# Fitting a helical minibinder to a DUF302 protein

How does a helix grip a surface where greasy and polar groups lie side by side? This site on a DUF302 domain-containing protein from Chitinophaga mixes phenylalanine, methionine and leucine with aspartates, amides and exposed backbone. A binder must cover the nonpolar parts while replacing the hydrogen bonds that the polar parts make with water. All structures and binding outcomes here are computed, not measured.

Target sequence: MSLEHLQFDPYFLARIYQHQAIIPGEKPAAPAIGATAPATPKVTEAPAAALPPVKFLGDNQKKIVLLISNANEVYLNDALFHLLTNILNACKLGMQDVALVNLHAYPGATFTALQQAVPMQYCIFFGVDPATLALQGVERYQVSQAGHTSLLYSHDLAVIAEDKVMKGRLWNSLKQLLGI

Starting binder: SEDWEKLSEDELEDKAQMKNNRIYWVKNKIEVVLESKDGMDEEKLQRLLKELGSLIREYERLRRILEEKRARSQ

Structure prediction before any mutation:
């Protein structure tokens, strides 16, 4: 969407973007209308409660969901966001391709409920233990599958930022996950 | 505006991707300002919205130049 000729009324612009900024989880690239679920075959338990609409940063154009849990920021601080975009660029991806979700805002979420709320073909856990989403058997840096979603369990971005060996492990796993 | 017409397709794609990533960053900063519990900093919001508008215009120009170059190389 192109906003080529914005008037120079900052309050008018803020109102427009306030509506759109509320919508990243409601902008429906994810009308969850097309989302079919569910990938955890262990026990076909209906989720105890549906999640509220899940907000994310990005446009999720390639159905790549990135999970963090951060109590201190809406998503990431400046340094970690820069690291994330460098990682994405190395994979020939950008923020338009992904949905960055901060699970701190959604306590009690299950992976099945998250799959229903956000379309995903890939899911990368940055420091989020998949077991906290009721998803068992996911080993770090071993690409695995839950239904139609390919999974990668990584350390959090702050650990990756400080550790060249961990960057290499992440890179090798991303190549396997994304087929690059 | 710089000499974006002189850049290669790869250079244009990289530059457009950098602008796009910056757009998402500025949108996140705007959301933080709008959700501040200590009262909205209107001056910061105005600066961020102005930056966002500039970035969107630059991104769209880069995309247009890239698309025109691709059309000419066919």
């Amino acid at each position: 969407m192109s906003l080529e000729h914005l008037q120079f009324d900052p309050y008018f612009l803020a109102r427009i973007y306030q509506h759109q900024a509320i919508i990243p989880g409601e902008k429906p690239a994810a009308p969850a209308i097309g989302a079919t679920a569910p990938a955890t075959p262990k026990v076909t338990e209906a989720p105890a409660a549906a999640l509220p609409p899940v907000k994310f940063l990005g446009d999720n154009q390639k159905k790549i969901v990135l999970l963090i849990s951060n109590a201190n920021e809406v998503y990431l601080n400046d340094a970690l966001f820069h690291l994330l975009t460098n990682i994405l660029n190395a994979c020939k991806l950008g923020m338009q391709d992904v949905a960055l979700v901060n699970l701190h805002a959604y306590p009690g979420a299950t992976f099945t409920a998250l799959q229903q709320a956000v379309p995903m073909q890939y899911c990368i856990f940055f420091g989020v233990d998949p077991a906290t989403l009721a998803l068992q058997g996911v080993e770090r840096y071993q690409v695995s599958q839950a239904g139609h979603t390919s999974l990668l369990y990584s350390h959090d971005l702050a650990v990756i930022a400080e550790d060249k060996v961990m960057k290499g492990r992440l890179w090798n796993s991303l190549k396997q996950l994304l087929g690059i | 505006s710089e000499d974006w017409e002189k850049l290669s397709e790869d250079e244009l794609e990289d530059k457009a991707q950098m602008k796009n990533n910056r757009i998402y960053w500025v949108k996140n900063k705007i959301e933080v300002v709008l959700e501040s519990k200590d009262g909205m900093d209107e001056e910061k919001l105005q600066r961020l919205l102005k930056e966002l508008g500039s970035l969107i215009r630059e991104y769209e120009r880069l995309r247009r130049i890239l698309e025109e170059k691709r059309a000419r190389s066919q």

On the binder's first helix, Q17 and N20 hydrogen-bond to target Q96, and N21 to target N89 and the M95 backbone. Binder Y24 lies across target G58, D59, M95 and Q96, while W25 meets target N77, D78 and F81. Each round changes the parent, meaning the best design so far.

## 1. Q46M + K50R

Variant Q46M + K50R gives a gain in predicted affinity. Neither original residue, both on helix 2, holds a steady contact. M46 now rests against target L6 as the binder shifts, while R50 stays free. The added nonpolar contact is a plausible cause, though the changes are not separated. Both enter the parent.

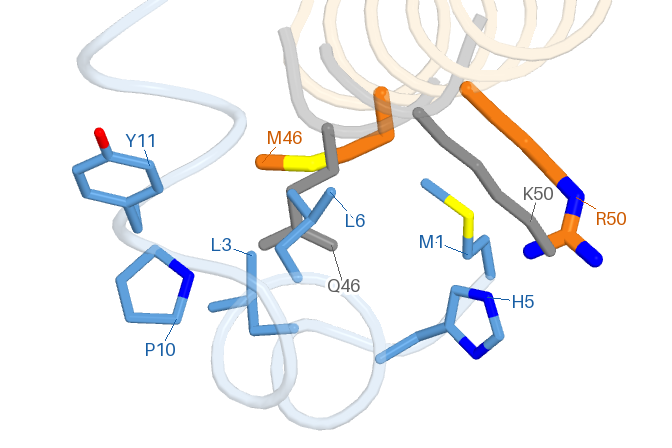
Q46M + K50R near target L3, H5 and L6, with old side chains gray, new ones orange and target residues blue. Only one of the repeated predictions is pictured each time, with dashes for its possible hydrogen bonds; the text follows the consensus of the predictions, so the two can differ.

## 2. K27W + L49Q

Introduced into this binder, K27W + L49Q is neutral for predicted binding. On helix 1, W27 reaches target R15, I16, H19 and A21, where lysine had no lasting partner. On helix 2, position 49 trades target L13 for F8, F12 and the D9 backbone. A broader interface is not automatically a better one, and the parent stays.

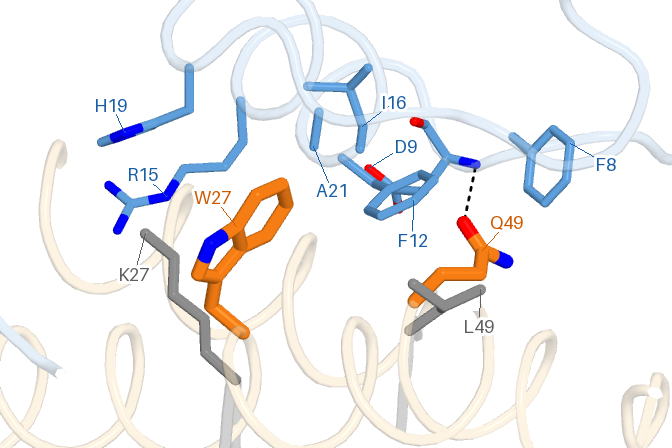
K27W + L49Q with target F8, F12, R15, I16 and H19.

## 3. Y24R + E31D

Y24R + E31D is predicted to leave the binder holding the target far less tightly. Binder Y24 covered target G58, M95 and Q96 and hydrogen-bonded to D59, while E31, further along helix 1, only grazed target V74 and Y75. The variant cannot be placed reliably, so blaming the lost ring is an inference. The pair is dropped.

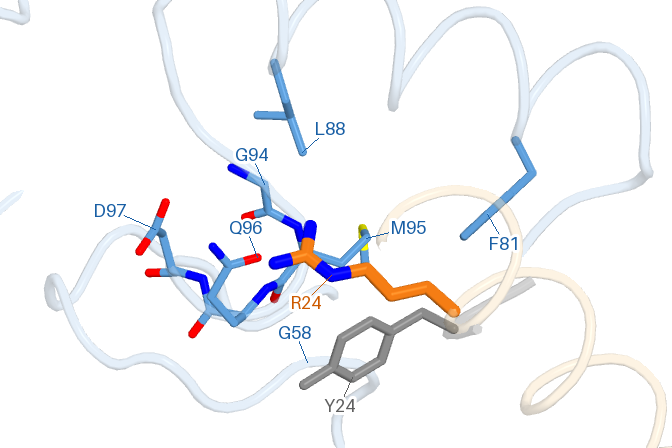
Y24R laid onto the parent's pose, near target G58, M95 and Q96.

## 4. Y24S + I56M

I'd call Y24S + I56M a heavy loser for predicted binding. Again no dependable complex emerges, and the parent stands. Binder I56, on helix 2, had no steady target contact, so suspicion falls on serine, which is too small to cover the tyrosine's patch.

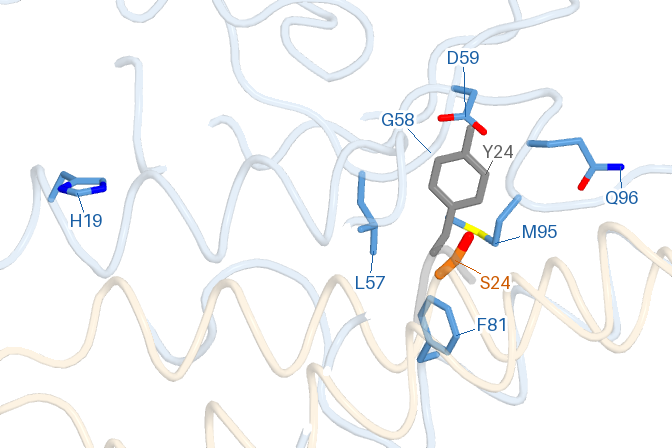
Y24S beside target G58, D59, M95 and Q96.

## 5. Y24H + R50E

What Y24H + R50E does, basically, is reduce predicted binding. Histidine keeps the hydrogen bond to target D59 and still touches G58 and M95, but both it and binder N20 lose hold of target Q96. Position 50 remains out of contact. The smaller ring may be only a partial substitute, although the charge reversal could also matter. Neither change is kept.

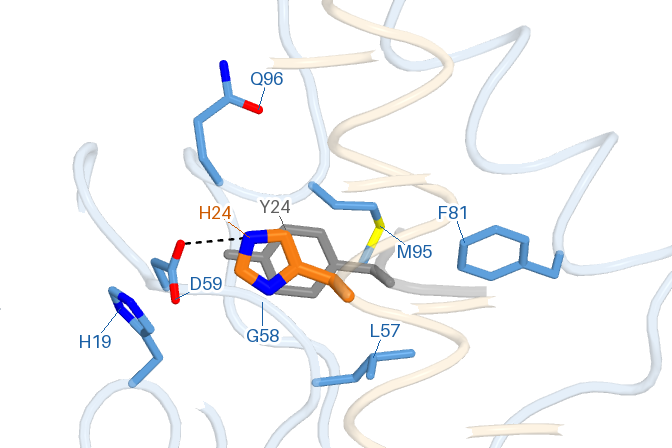
Y24H with target G58, D59, M95 and Q96.

## 6. Q17F + K27M

Variant Q17F + K27M brings a large loss in predicted affinity. Binder Q17 lay against target G94 and hydrogen-bonded to Q96, while K27 had no regular partner. Phenylalanine cannot make that bond, a possible cause that remains uncertain without a trustworthy model of the complex. The parent is unchanged.

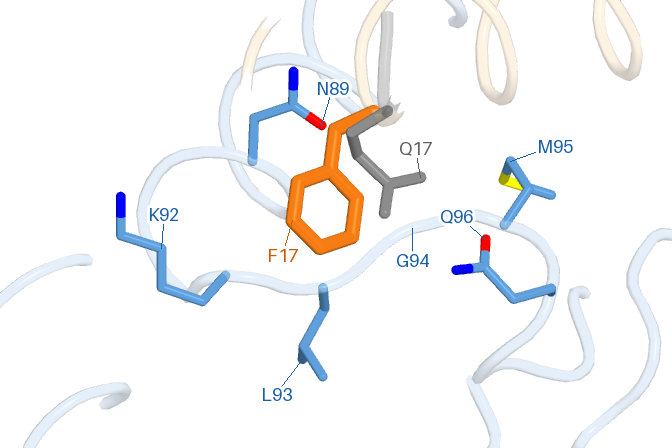
Q17F laid onto the parent's pose, near target N89, G94 and Q96.

## 7. W25Y

Introduced alone, W25Y is an improvement for predicted binding. Like tryptophan, tyrosine sits against target D78 and F81 and hydrogen-bonds to D78. Elsewhere, binder L45 picks up target L3. The slimmer ring may let the binder settle better, but the local contacts do not explain the gain. Y25 is carried forward.

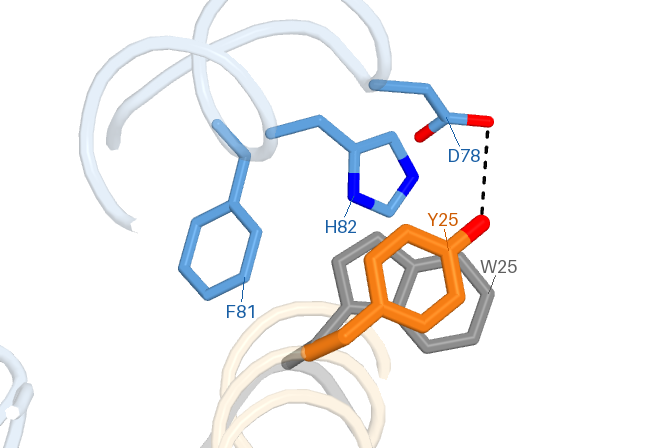
W25Y beside target D78, F81 and H82.

## 8. Y25W + M46Q

Y25W + M46Q is expected to leave the binder attached far less tightly. Both changes restore starting residues. W25 spreads onto target L76 and N77, but Q46 only brushes target H5 where methionine engaged L3 and L6, and binder L45 loses L3 too. Round 7 already favors tyrosine, and the larger effect here suggests that M46 also contributes. The parent keeps both Y25 and M46.

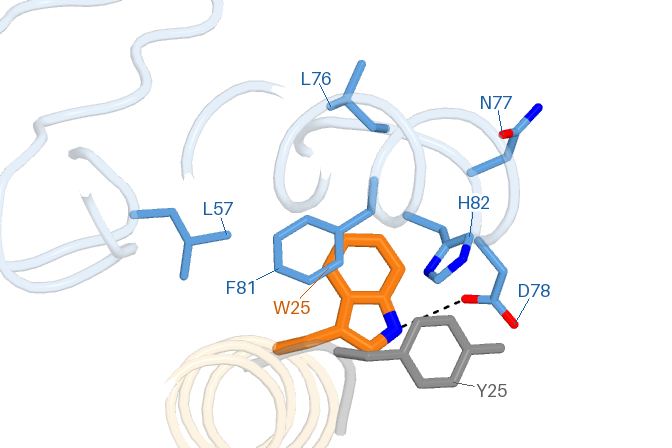
Y25W with target L76, N77, D78 and F81.

## 9. Y25N

On the predictions, I'd call Y25N a loser for binding by a wide margin. Asparagine leaves target D78 and F81 for E73 and the L76 backbone. The binder shifts, and its N21 loses the hydrogen bond to target N89. Position 25 seems to need a ring that reaches F81, and tyrosine stays.

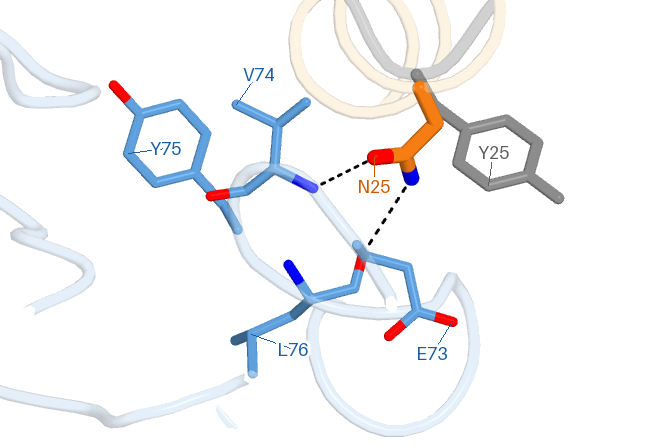
Y25N near target E73 and L76, with the parent laid onto the new pose.

## 10. E31D + L52Y

What E31D + L52Y does is weaken modelled binding. The shorter D31 gives up a salt bridge to target K55, as does binder E35 when the binder moves. On helix 2, L52 skimmed target I16 and Y17, and tyrosine finds no stable partner. Either change could be responsible, and both are discarded.

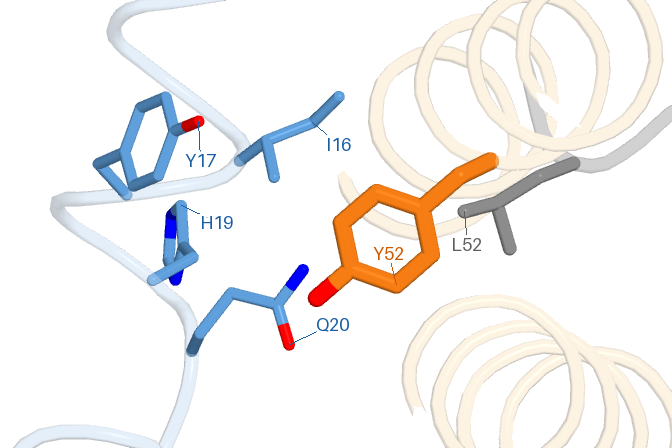
L52Y near target I16, Y17, H19 and Q20.

## 11. N21D + Y59R

Variant N21D + Y59R yields a gain in predicted affinity. D21 retains target T85 and N89 and adds contact with M95, including a backbone hydrogen bond, a role suited to a carboxylate accepting from an NH. In the shifted complex, binder Q17 bonds to target Q96, and binder R22 replaces K29 as the salt-bridge partner of target D78. R59, on helix 2, is as unengaged as Y59 was, making D21 the likelier but unproven cause. Both join the parent.

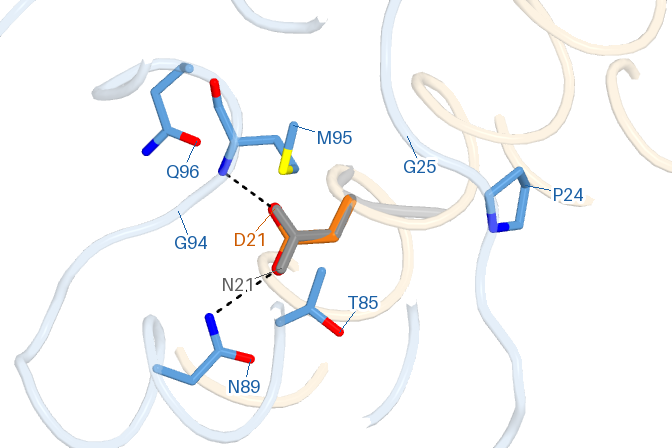
N21D near target T85, N89 and M95, with the parent laid onto the new pose.

## 12. R22H + N28A

Introduced into this parent, R22H + N28A is a neutral change for computed binding. On helix 1, H22 loses the salt bridge to target D78, while A28 touches target Y75 as asparagine did. Binder K29 and Y25 now bond to D78, which may compensate. The parent is retained.

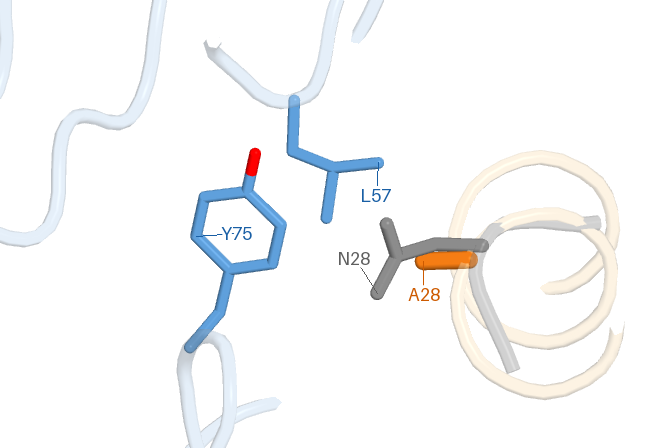
N28A near target L57 and Y75, with the parent overlaid on the new pose.

## 13. E42Y

By prediction, E42Y leaves the binder holding on about as tightly. The helix 2 glutamate had no steady partner, and tyrosine only grazes target H19. Binder K27, I30 and E31 gain contacts around target Y11 and F12 without evident benefit, so the change is not adopted.

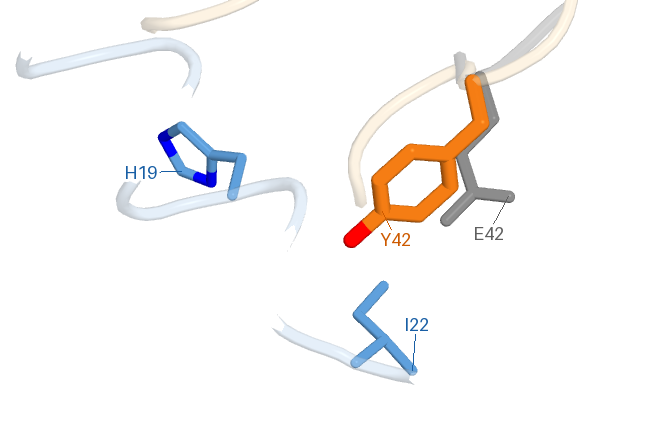
E42Y near target H19 and I22, with the parent overlaid on the new pose.

## 14. Y24F + E31D

I'd call Y24F + E31D neutral for predicted binding. Phenylalanine covers the same patch as tyrosine without the hydrogen bond to target D59. Position 31, unengaged in this parent, now bonds to target Y11 and pairs with R15. The ring appears to matter more than its hydroxyl, though D31 could be masking a cost. The parent stays.

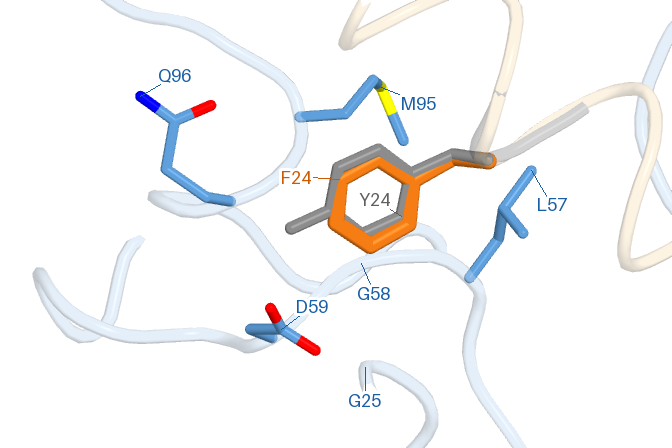
Y24F near target G58, D59, M95 and Q96, with the parent laid onto the new pose.

## 15. R22P

What R22P does, basically, is cut predicted binding sharply. The salt bridge to target D78 disappears, proline finds no partner, and the binder docks differently. Round 12 lost that bridge without penalty, so the likely problem is the backbone: proline lacks the NH that a helix needs. It is rejected.

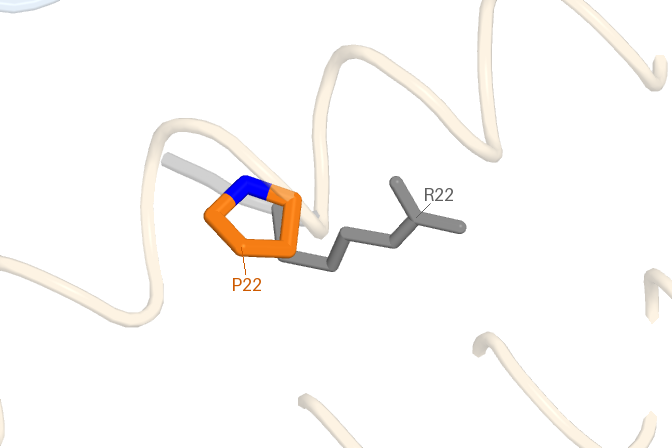
R22P with the parent laid onto the new pose and no target residue near enough to draw.

## 16. I23N + Y24N

Variant I23N + Y24N shows a large loss in predicted affinity. N24 makes only glancing contact with target L57 and M95, and binder D21 loses its bond to target N89. Position 23 has no steady target contact either way, though losing isoleucine might disturb the binder's own packing. The result fits a need for a ring at 24, and neither change is kept.

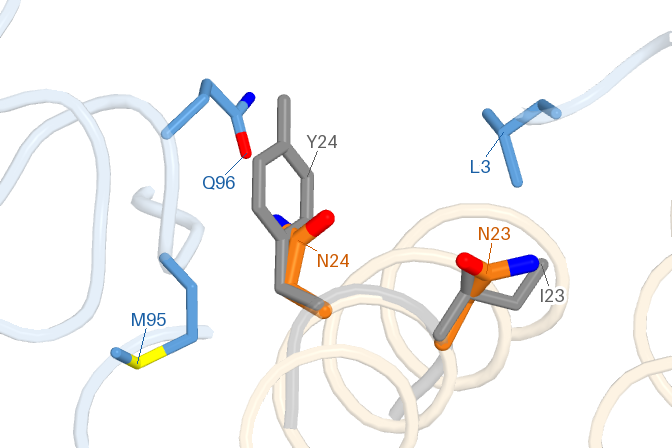
I23N + Y24N near target L3, M95 and Q96, with the parent overlaid on the new pose.

## 17. R22F + N28A

Introduced together, R22F + N28A is neutral for modelled binding. F22 exchanges the salt bridge with target D78 for contact with F81 and H82, while A28 loosens from target Y75. Binder M18 gains target T85, but D21 loses its bond to target N89. These trades may cancel, and the parent stands.

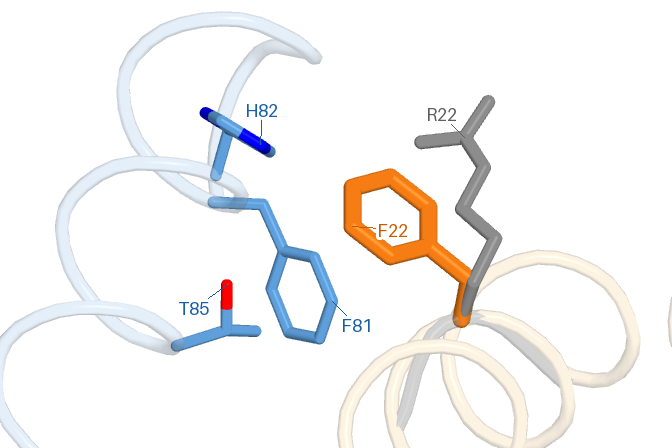
R22F near target F81, H82 and T85, with the parent laid onto the new pose.

## 18. R22K

R22K is expected to leave the binder gripping about as tightly. Despite keeping the charge, lysine drops the bridge to target D78 and merely brushes F81. Binder K29 and Y25 again bond to D78, suggesting that this aspartate accepts alternative partners. R22 remains.

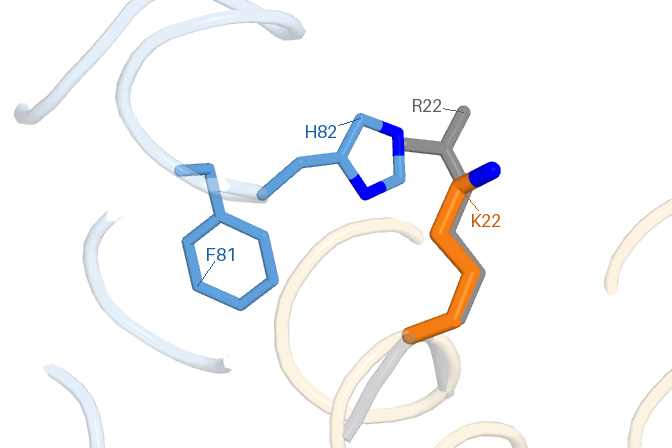
R22K near target F81 and H82, with the parent overlaid on the new pose.

## What this target wants

The best design comes from round 11 and carries N21D + W25Y + Q46M + K50R + Y59R. Its predicted binding is far better than the start's, and its interface is modelled with confidence.

Final binder: SEDWEKLSEDELEDKAQMKNDRIYYVKNKIEVVLESKDGMDEEKLMRLLRELGSLIRERERLRRILEEKRARSQ

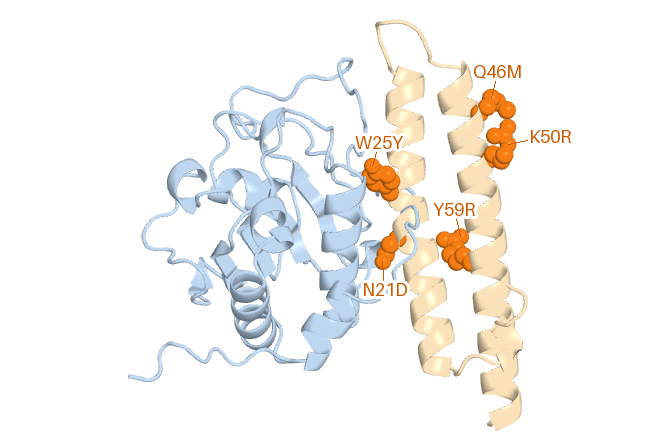
The final complex, with the target pale blue, the binder pale orange and side chains that differ from the start as orange spheres.

The predictions favor an interface carried by helix 1 and centered on neighboring aromatic rings. Binder position 24 suits tyrosine, or probably phenylalanine, over target G58, D59, M95 and Q96. Position 25 prefers tyrosine to tryptophan against target D78 and F81. Polar binder residues flank the rings: Q17 and N20 bond to target Q96, and D21 to target N89 and the M95 backbone, though D21 was tried only alongside R59.

Target D78 can pair with binder R22 or K29, and position 22 tolerates lysine and, alongside N28A, histidine or phenylalanine. Methionine at binder position 46 looks helpful in earlier parents, although it has no steady contact in the final complex. The predictions argue against small polar residues at 24 or 25, arginine at 24, proline at 22 and, less certainly, phenylalanine at 17. Extra aromatic bulk at the edges of the interface brings no predicted gain in the variants tried.